# Mutating a nanobody against an L1 element RRM domain protein

The target is the L1 transposable element RRM domain-containing protein of Micrurus lemniscatus lemniscatus.

Target sequence: MEDSLVYLEMDKAATYLRFQNIVESKEEDLEHVMAEILVEVLERDKDEILKELDEVYRVSTNYARRYKCPREVYIRFARRKVRDIIYKILRDETIKYKDKEITVLK

Starting nanobody, numbered sequentially along the chain: QVQLQESGGGLVEAGGSLRLSCLGSGLPISLYRMGWFRQAPGKEREFVASIFRSGLLTNYADSVKGRFTISRDNAKNTVYLQMSSLKPEDTAVYYCAGSRIGEPAVWGQGTQVTVSS

Structure prediction before any mutation:
């Protein structure tokens, strides 16, 4: 029972990526912003990408407020395999979005 | 397949600016991630900058960040490299390239940039 709960929690964490330096805009549609970025990286259709995004949201931190940088974007992917492919591609490239370098974290 | 032709190279003094163009033909460059590479005599070709299909995302080599800007105009089927604050070490033949996942890259013939001190 305890092992099963731990594996469930680890499996959920394995479907997430965090993105830093995604420029914020007022009244942004964050899911579509992130989908557009991923469309460019994966060279896939936007509709295909949107199906893989289970949750997309920003997380407020004291760091972001103090340094006036964009809040981190969390994405939970529908499939771990898709999340792993995206991470592998993005960790090996230095990509600018609106003049800021994107950082991707597990 | 797309065909690429660079232009805009030449001789410029250090500290100067130059704008390179890369014209695509045969196929729209909107299908391609585009980039600039350069090769100095006796050296290996090195990455300079790239720009994704819509222009939303870009990437730069550390040696050119803050000095070079890549852009694209898909309607004119053209990619640009605006170079500023040029240094003698920027002297090279500059190549335009286009790529798609799962396909080999397509290259232009190159344009010479010479930066004098």
């Amino acid at each position: 029972m305890e092992d099963s709960l731990v594996y469930l929690e680890m499996d959920k964490a394995a479907t997430y990526l965090r993105f830093q330096n995604i420029v914020e805009s007022k009244e942004e549609d964050l899911e579509h912003v992130m989908a557009e970025i991923l469309v460019e990286v994966l060279e896939r259709d936007k509709d295909e990408i949107l199906k893989e995004l289970d949750e997309v949201y920003r997380v407020s931190t004291n760091y972001a407020r103090r340094y006036k940088c964009p809040r981190e974007v969390y994405i939970r992917f529908a499939r771990r395999k898709v999340r792993d492919i995206i991470y592998k591609i993005l960790r090996d490239e230095t990509i600018k979005y609106k003049d800021k370098e994107i950082t991707v974290l597990k | 397949q797309v065909q690429l032709q660079e232009s805009g190279g030449g001789l410029v003094e250090a500290g100067g600016s130059l704008r390179l163009s890369c014209l695509g033909s045969g196929l729209p460059i909107s299908l391609y991630r585009m980039g600039w590479f350069r090769q100095a005599p006796g050296k290996e070709r090195e990455f300079v900058a790239s720009i994704f299909r819509s222009g939303l995302l870009t990437n730069y080599a550390d040696s050119v960040k803050g000095r070079f800007t890549i852009s694209r105009d898909n309607a004119k089927n053209t990619v640009y490299l605006q170079m500023s604050s040029l240094k003698p070490e920027d002297t090279a033949v500059y190549y335009c390239a286009g790529s798609r996942i799962g396909e080999p890259a397509v290259w232009g013939q190159g344009t010479q940039v010479t930066v004098s001190s």

All structures and binding effects described here are computed predictions, and none has been measured.

## CDR3 and the CDR2 leucines

We begin with I101L in the binder's CDR3, where the isoleucine rests against target L42 and E43 and makes a backbone hydrogen bond with E43. Set against the starting design, our reference, the variant is a weaker predicted binder. It has no reliable pose, so contacts cannot explain why so conservative a change matters.

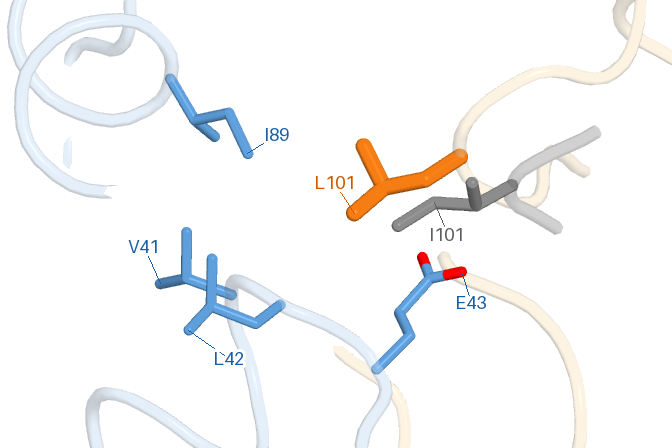
I101L near target L42, E43 and I89, with the old side chain gray, the new one orange and target residues blue. Each close-up shows one of several predicted models, with close polar atoms joined by dashes; the discussion ignores those that don't recur across predictions.

L57I/R100L changes two loops. In CDR2, L57 lies against target I37, E40, I95 and Y97, while R100 in CDR3 only grazes target E43. The predicted outcome is a large loss of affinity, with no dependable placement of the binder. A β-branched residue may fit poorly at 57, but the two mutations cannot be separated.

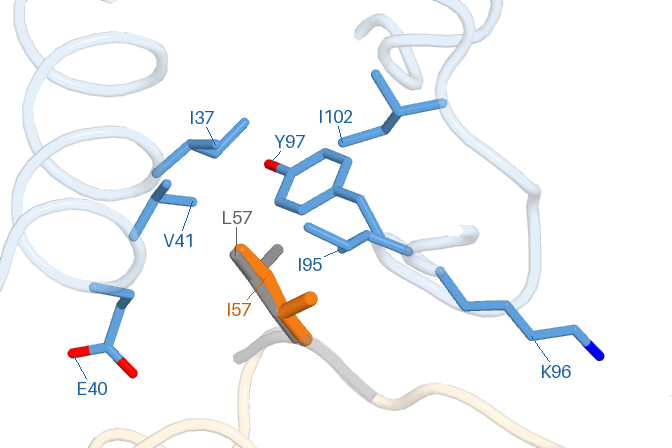
L57I laid onto the earlier design's pose, with target I37, E40, I95 and Y97.

I101R puts a positive charge in place of the isoleucine touching target L42 and E43. What it does, in the prediction, is impair binding, and the pose is uncertain. Arginine might pair with E43, but it is probably a poor partner for the nonpolar L42.

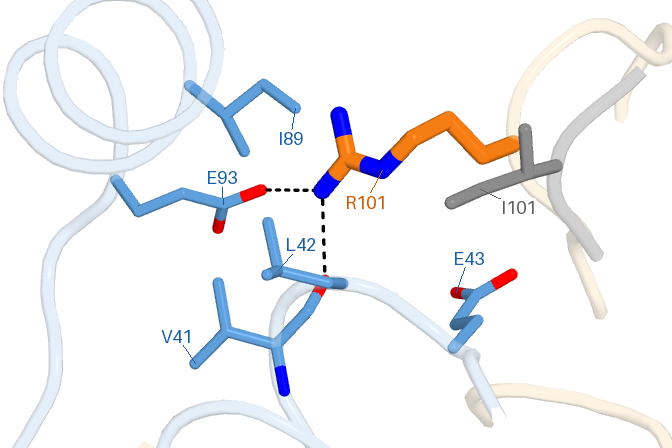
I101R beside target L42, E43, I89 and E93.

L56F enlarges a CDR2 leucine that contacts target E36, I37, E40 and Y97. From what the model says, it likely diminishes binding severely. No convincing complex emerges, perhaps because a rigid ring cannot settle into the space leucine fills.

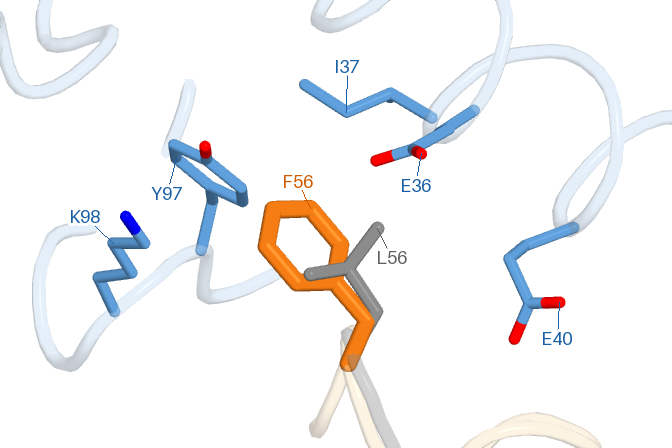
L56F laid onto the earlier design's pose, with target E36, I37, E40 and Y97.

## The CDR2 turn and target E40

S54G removes a serine that hydrogen-bonds to target E40 through both its backbone and its hydroxyl. The mutation is predicted to make the binder more potent, and the variant becomes the reference. G54 keeps the backbone bond, and the backbones of binder L56 and L57 now bond to E40 too. Lost along with the hydroxyl are binder R53's backbone bond to E40, L57's packing against E40, and N59's bond to target T94. Glycine's freedom probably lets the turn curl around the carboxylate, cradling it with main-chain NH groups.

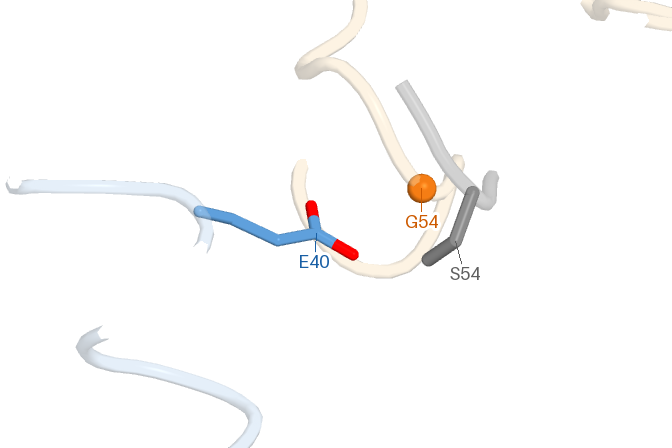
S54G next to target E40.

Binder F52 sits against target E40, V41 and I95, and F52Y adds a hydroxyl to its ring. When this is introduced into the reference, predicted binding declines sharply. The pose is too uncertain to read, though a polar tip may be costly on a largely hydrophobic patch.

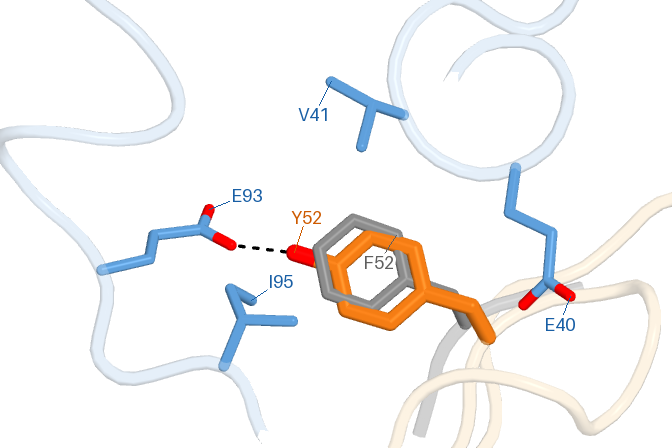
F52Y among target E40, V41, E93 and I95.

R53Y replaces the binder arginine that leans on target E43. The variant is expected to be a far weaker binder than the reference, and it finds no well-defined position. Removing a positive charge from this acidic surface is a plausible cause, although the arginine shows no salt bridge.

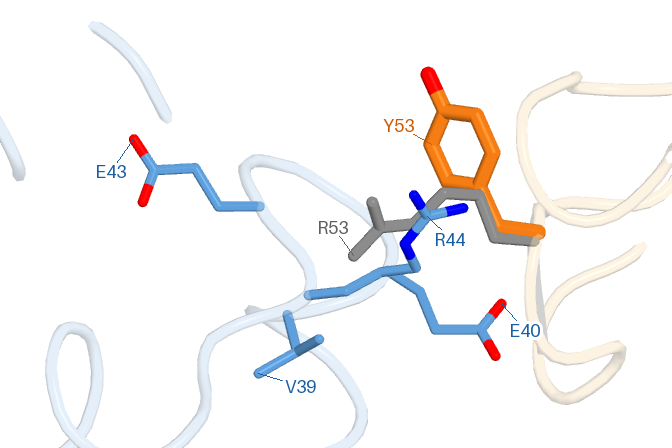
R53Y near target V39, E40, E43 and R44.

G54K puts a long, basic side chain on the residue whose backbone bonds to target E40. The prediction is a large drop in affinity, without a trustworthy pose. Despite the complementary charge, lysine presumably disfavors the turn shape that glycine allows.

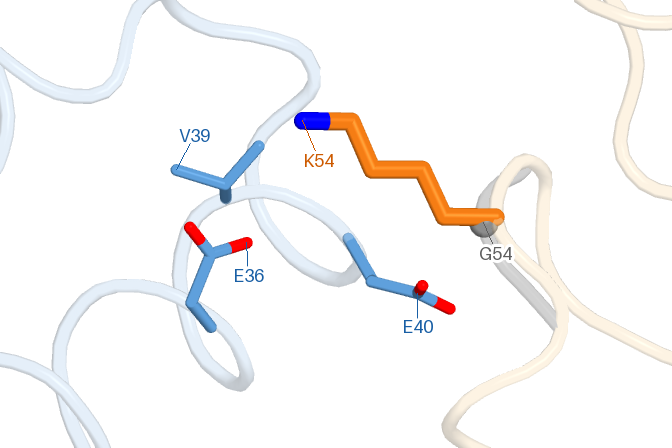
G54K with target E36, V39 and E40.

## The CDR2 strand and the surrounding contacts

Binder T58 pairs backbone to backbone with target K96. T58Y is of interest because it improves predicted binding, and it joins S54G in the reference. The tyrosine preserves the pairing, lies along K96, and hydrogen-bonds to both the backbone and side chain of target D99. Binder G55 adds a backbone bond to target E40, and N59 regains its bond to target T94. In the framework, Y60 loses its contact with K96, and K65 its salt bridge to target E101. The likely advantage is reach: the ring covers the lysine's aliphatic stem while the hydroxyl extends to the aspartate.

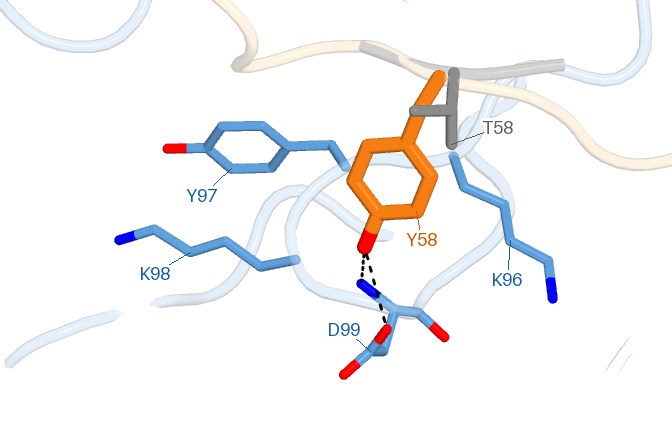
T58Y alongside target K96, Y97, K98 and D99.

I101W brings a bulky indole to the CDR3 position touching target L42 and E43. The model suggests that it weakens binding. Tryptophan retains the backbone bond and packing with E43 but loses L42, and binder F52 comes away from target V41. The ring seems too large to sit here without disturbing the neighboring hydrophobic contacts.

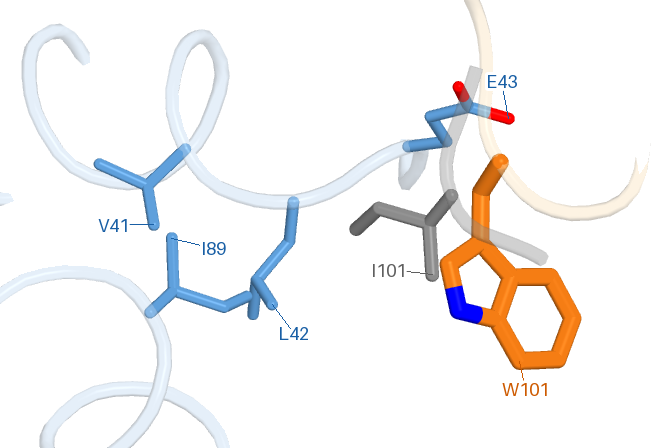
I101W with target V41, L42, E43 and I89.

F52Y returns, now on the S54G/T58Y reference, where the phenylalanine still touches target E40, V41 and I95. The mutation may leave the binder less potent, according to the prediction. Y52 keeps E40 and I95 and hydrogen-bonds to target E93, but no longer contacts V41. The new bond apparently does not repay the cost of bringing a hydroxyl into this patch.

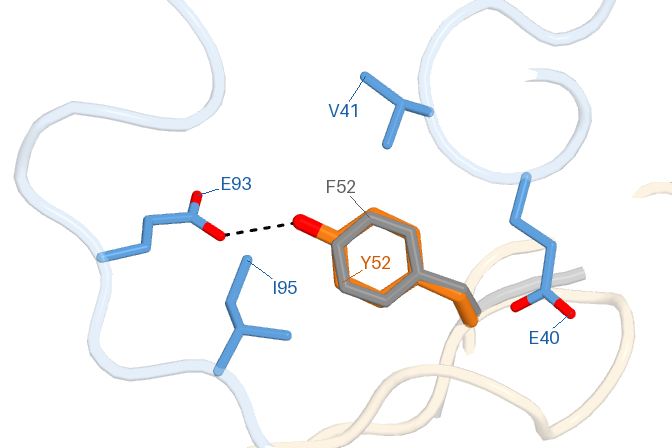
F52Y with target E40, V41, E93 and I95.

L57P alters a binder residue that nestles against target I37, I95 and Y97 and bonds to E40 through its backbone. With proline in place, computed binding falls steeply, and the binder cannot be placed reliably. Proline has no amide hydrogen to offer and less hydrophobic reach, so both roles probably suffer.

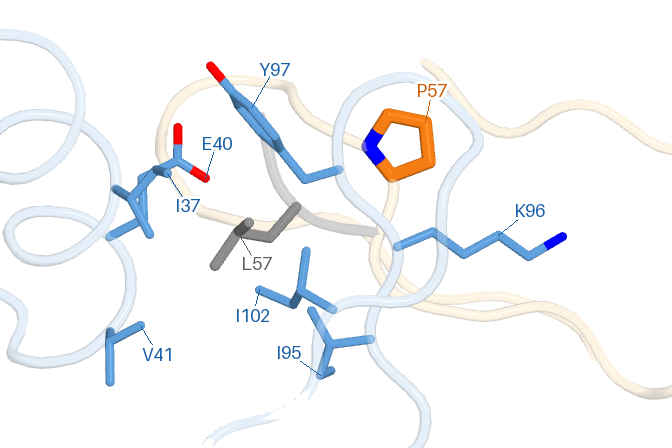
L57P laid onto the earlier design's pose, with target I37, E40, I95 and Y97.

L56E makes an acid of the leucine that touches target E36, E40 and Y97 and has a backbone bond to E40. Against the reference, this variant is predicted to bind much more weakly. It has no settled pose, and repulsion from the two target glutamates is a likely reason.

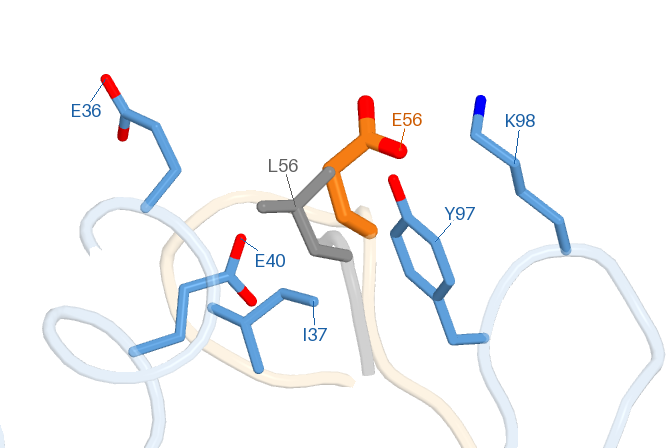
L56E among target E36, I37, E40 and Y97.

## The edges at target T94 and E43

N59S/I101L combines two sites. Binder N59 touches target T94 and hydrogen-bonds to its backbone, while I101 holds its contacts with target L42 and E43. The predicted result is a gain of affinity, and both mutations enter the reference. S59 keeps the hydrogen bond without the packing. L101 keeps the isoleucine's contacts and also reaches target I89, and the salt bridge from binder K65 to target E101 returns. This variant alone cannot tell us which mutation is responsible.

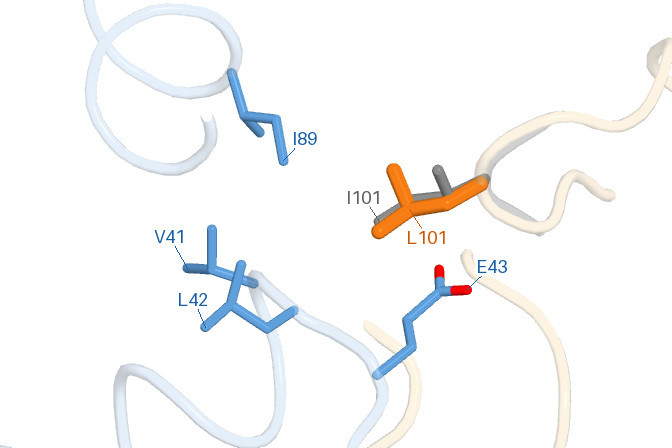
I101L with target V41, L42, E43 and I89.

L101I reverts just the CDR3 leucine, which contacts target L42, E43 and I89. It is worth a look because it leaves predicted binding about where it was, and the reference keeps L101. Isoleucine loses I89 but retains the rest, so that extra contact seems to count for little. The previous gain therefore probably comes from N59S, perhaps because serine makes the T94 bond with less crowding.

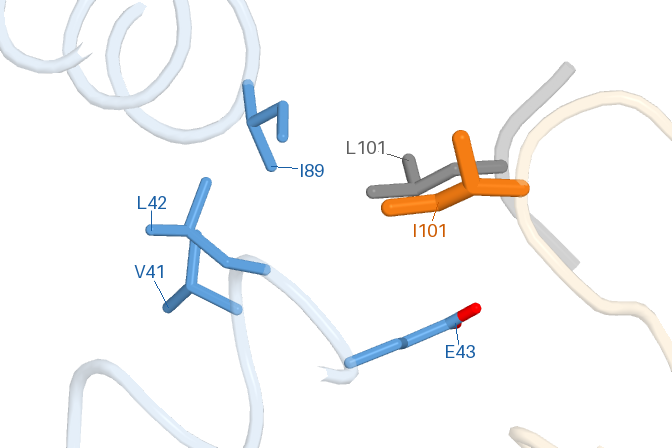
L101I with target V41, L42, E43 and I89.

R53Y is now tested on the current reference, where the arginine still lies against target E43. By the model's account, it likely reduces binding greatly. Y53 touches both E40 and E43, and binder L57 regains contact with E40, but L101 loses its packing against target L42, E43 and I89. Besides removing a charge, the ring may be displacing CDR3 from their shared site around E43.

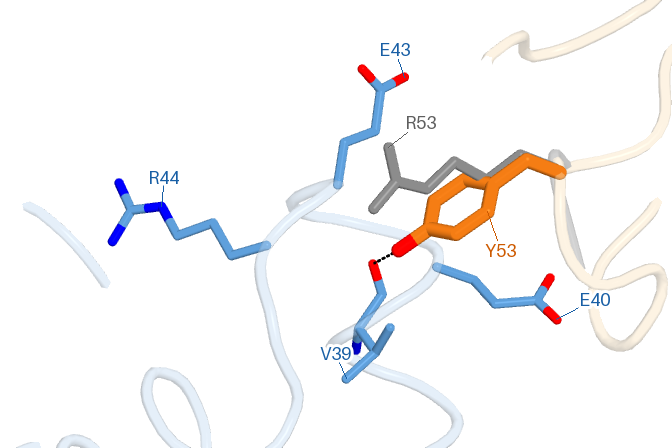
R53Y beside target V39, E40, E43 and R44.

F52Y/S99T changes the phenylalanine on target E40, V41 and I95 together with a CDR3 serine that just brushes target E43. The pair is expected to render the binder far less potent. Y52 keeps all three contacts and bonds to target E93, while T99 makes no persistent contact. The contacts do not explain the loss. Tyrosine is suspect from its earlier showings, but S99T may contribute.

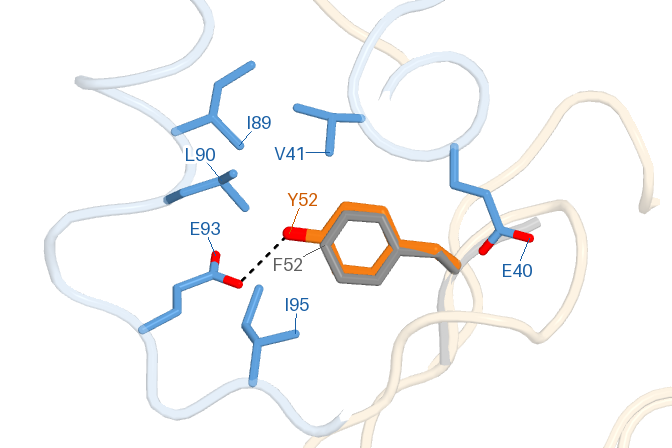
F52Y with target E40, V41, I89, L90, E93 and I95.

Y58T/S59N restores two starting residues, replacing the tyrosine that engages target K96 and D99 and the serine bonded to target T94. When both go into the reference, modelled binding declines heavily. T58 keeps only the backbone pairing with K96, and N59 bonds to target E93 instead of T94. Binder R53 gains a bond to the backbone of target V39 and Y60 touches K96 again, while L101 loses target L42. The effects are not separable here, but the result fits the earlier evidence for Y58 and S59.

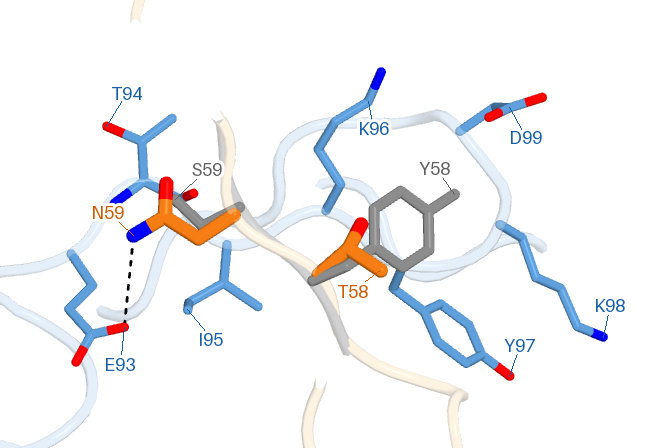
Y58T/S59N along the target segment from E93 to D99.

## The interface as a whole

The best design carries S54G/T58Y/N59S/I101L. It is predicted to bind far better than the starting nanobody, with a confidently modelled interface.

Final sequence: QVQLQESGGGLVEAGGSLRLSCLGSGLPISLYRMGWFRQAPGKEREFVASIFRGGLLYSYADSVKGRFTISRDNAKNTVYLQMSSLKPEDTAVYYCAGSRLGEPAVWGQGTQVTVSS

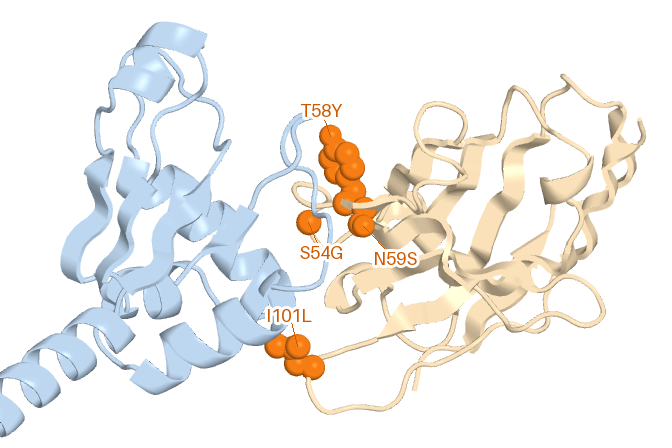
The final complex, with the target pale blue, the binder pale orange and side chains that differ from the start as orange spheres.

The predictions favor an interface carried mainly by CDR2. Target E40 is best met by the backbone of binder residues 54 to 57, with glycine at 54. Around it, F52, L56 and L57 cover the nonpolar surface of target I37, V41, I95 and Y97. Along the target's T94–D99 loop, the models prefer tyrosine at binder 58, to engage K96 and D99, and a small serine at 59, to bond with the T94 backbone. Near target L42 and E43, they favor arginine at binder 53 and a medium aliphatic residue at 101, where leucine and isoleucine are comparable in the final background. Salt bridges from binder R33 to target E93 and binder K65 to target E101 are present but untested.

The binder substitutions to avoid, on these predictions, are tyrosine at 52 or 53, lysine at 54, phenylalanine or glutamate at 56, proline at 57, and arginine or tryptophan at 101. Although the target surface is acidic, neither positive charge introduced helps, and the models seem to reward a close fit of backbone and side chains instead.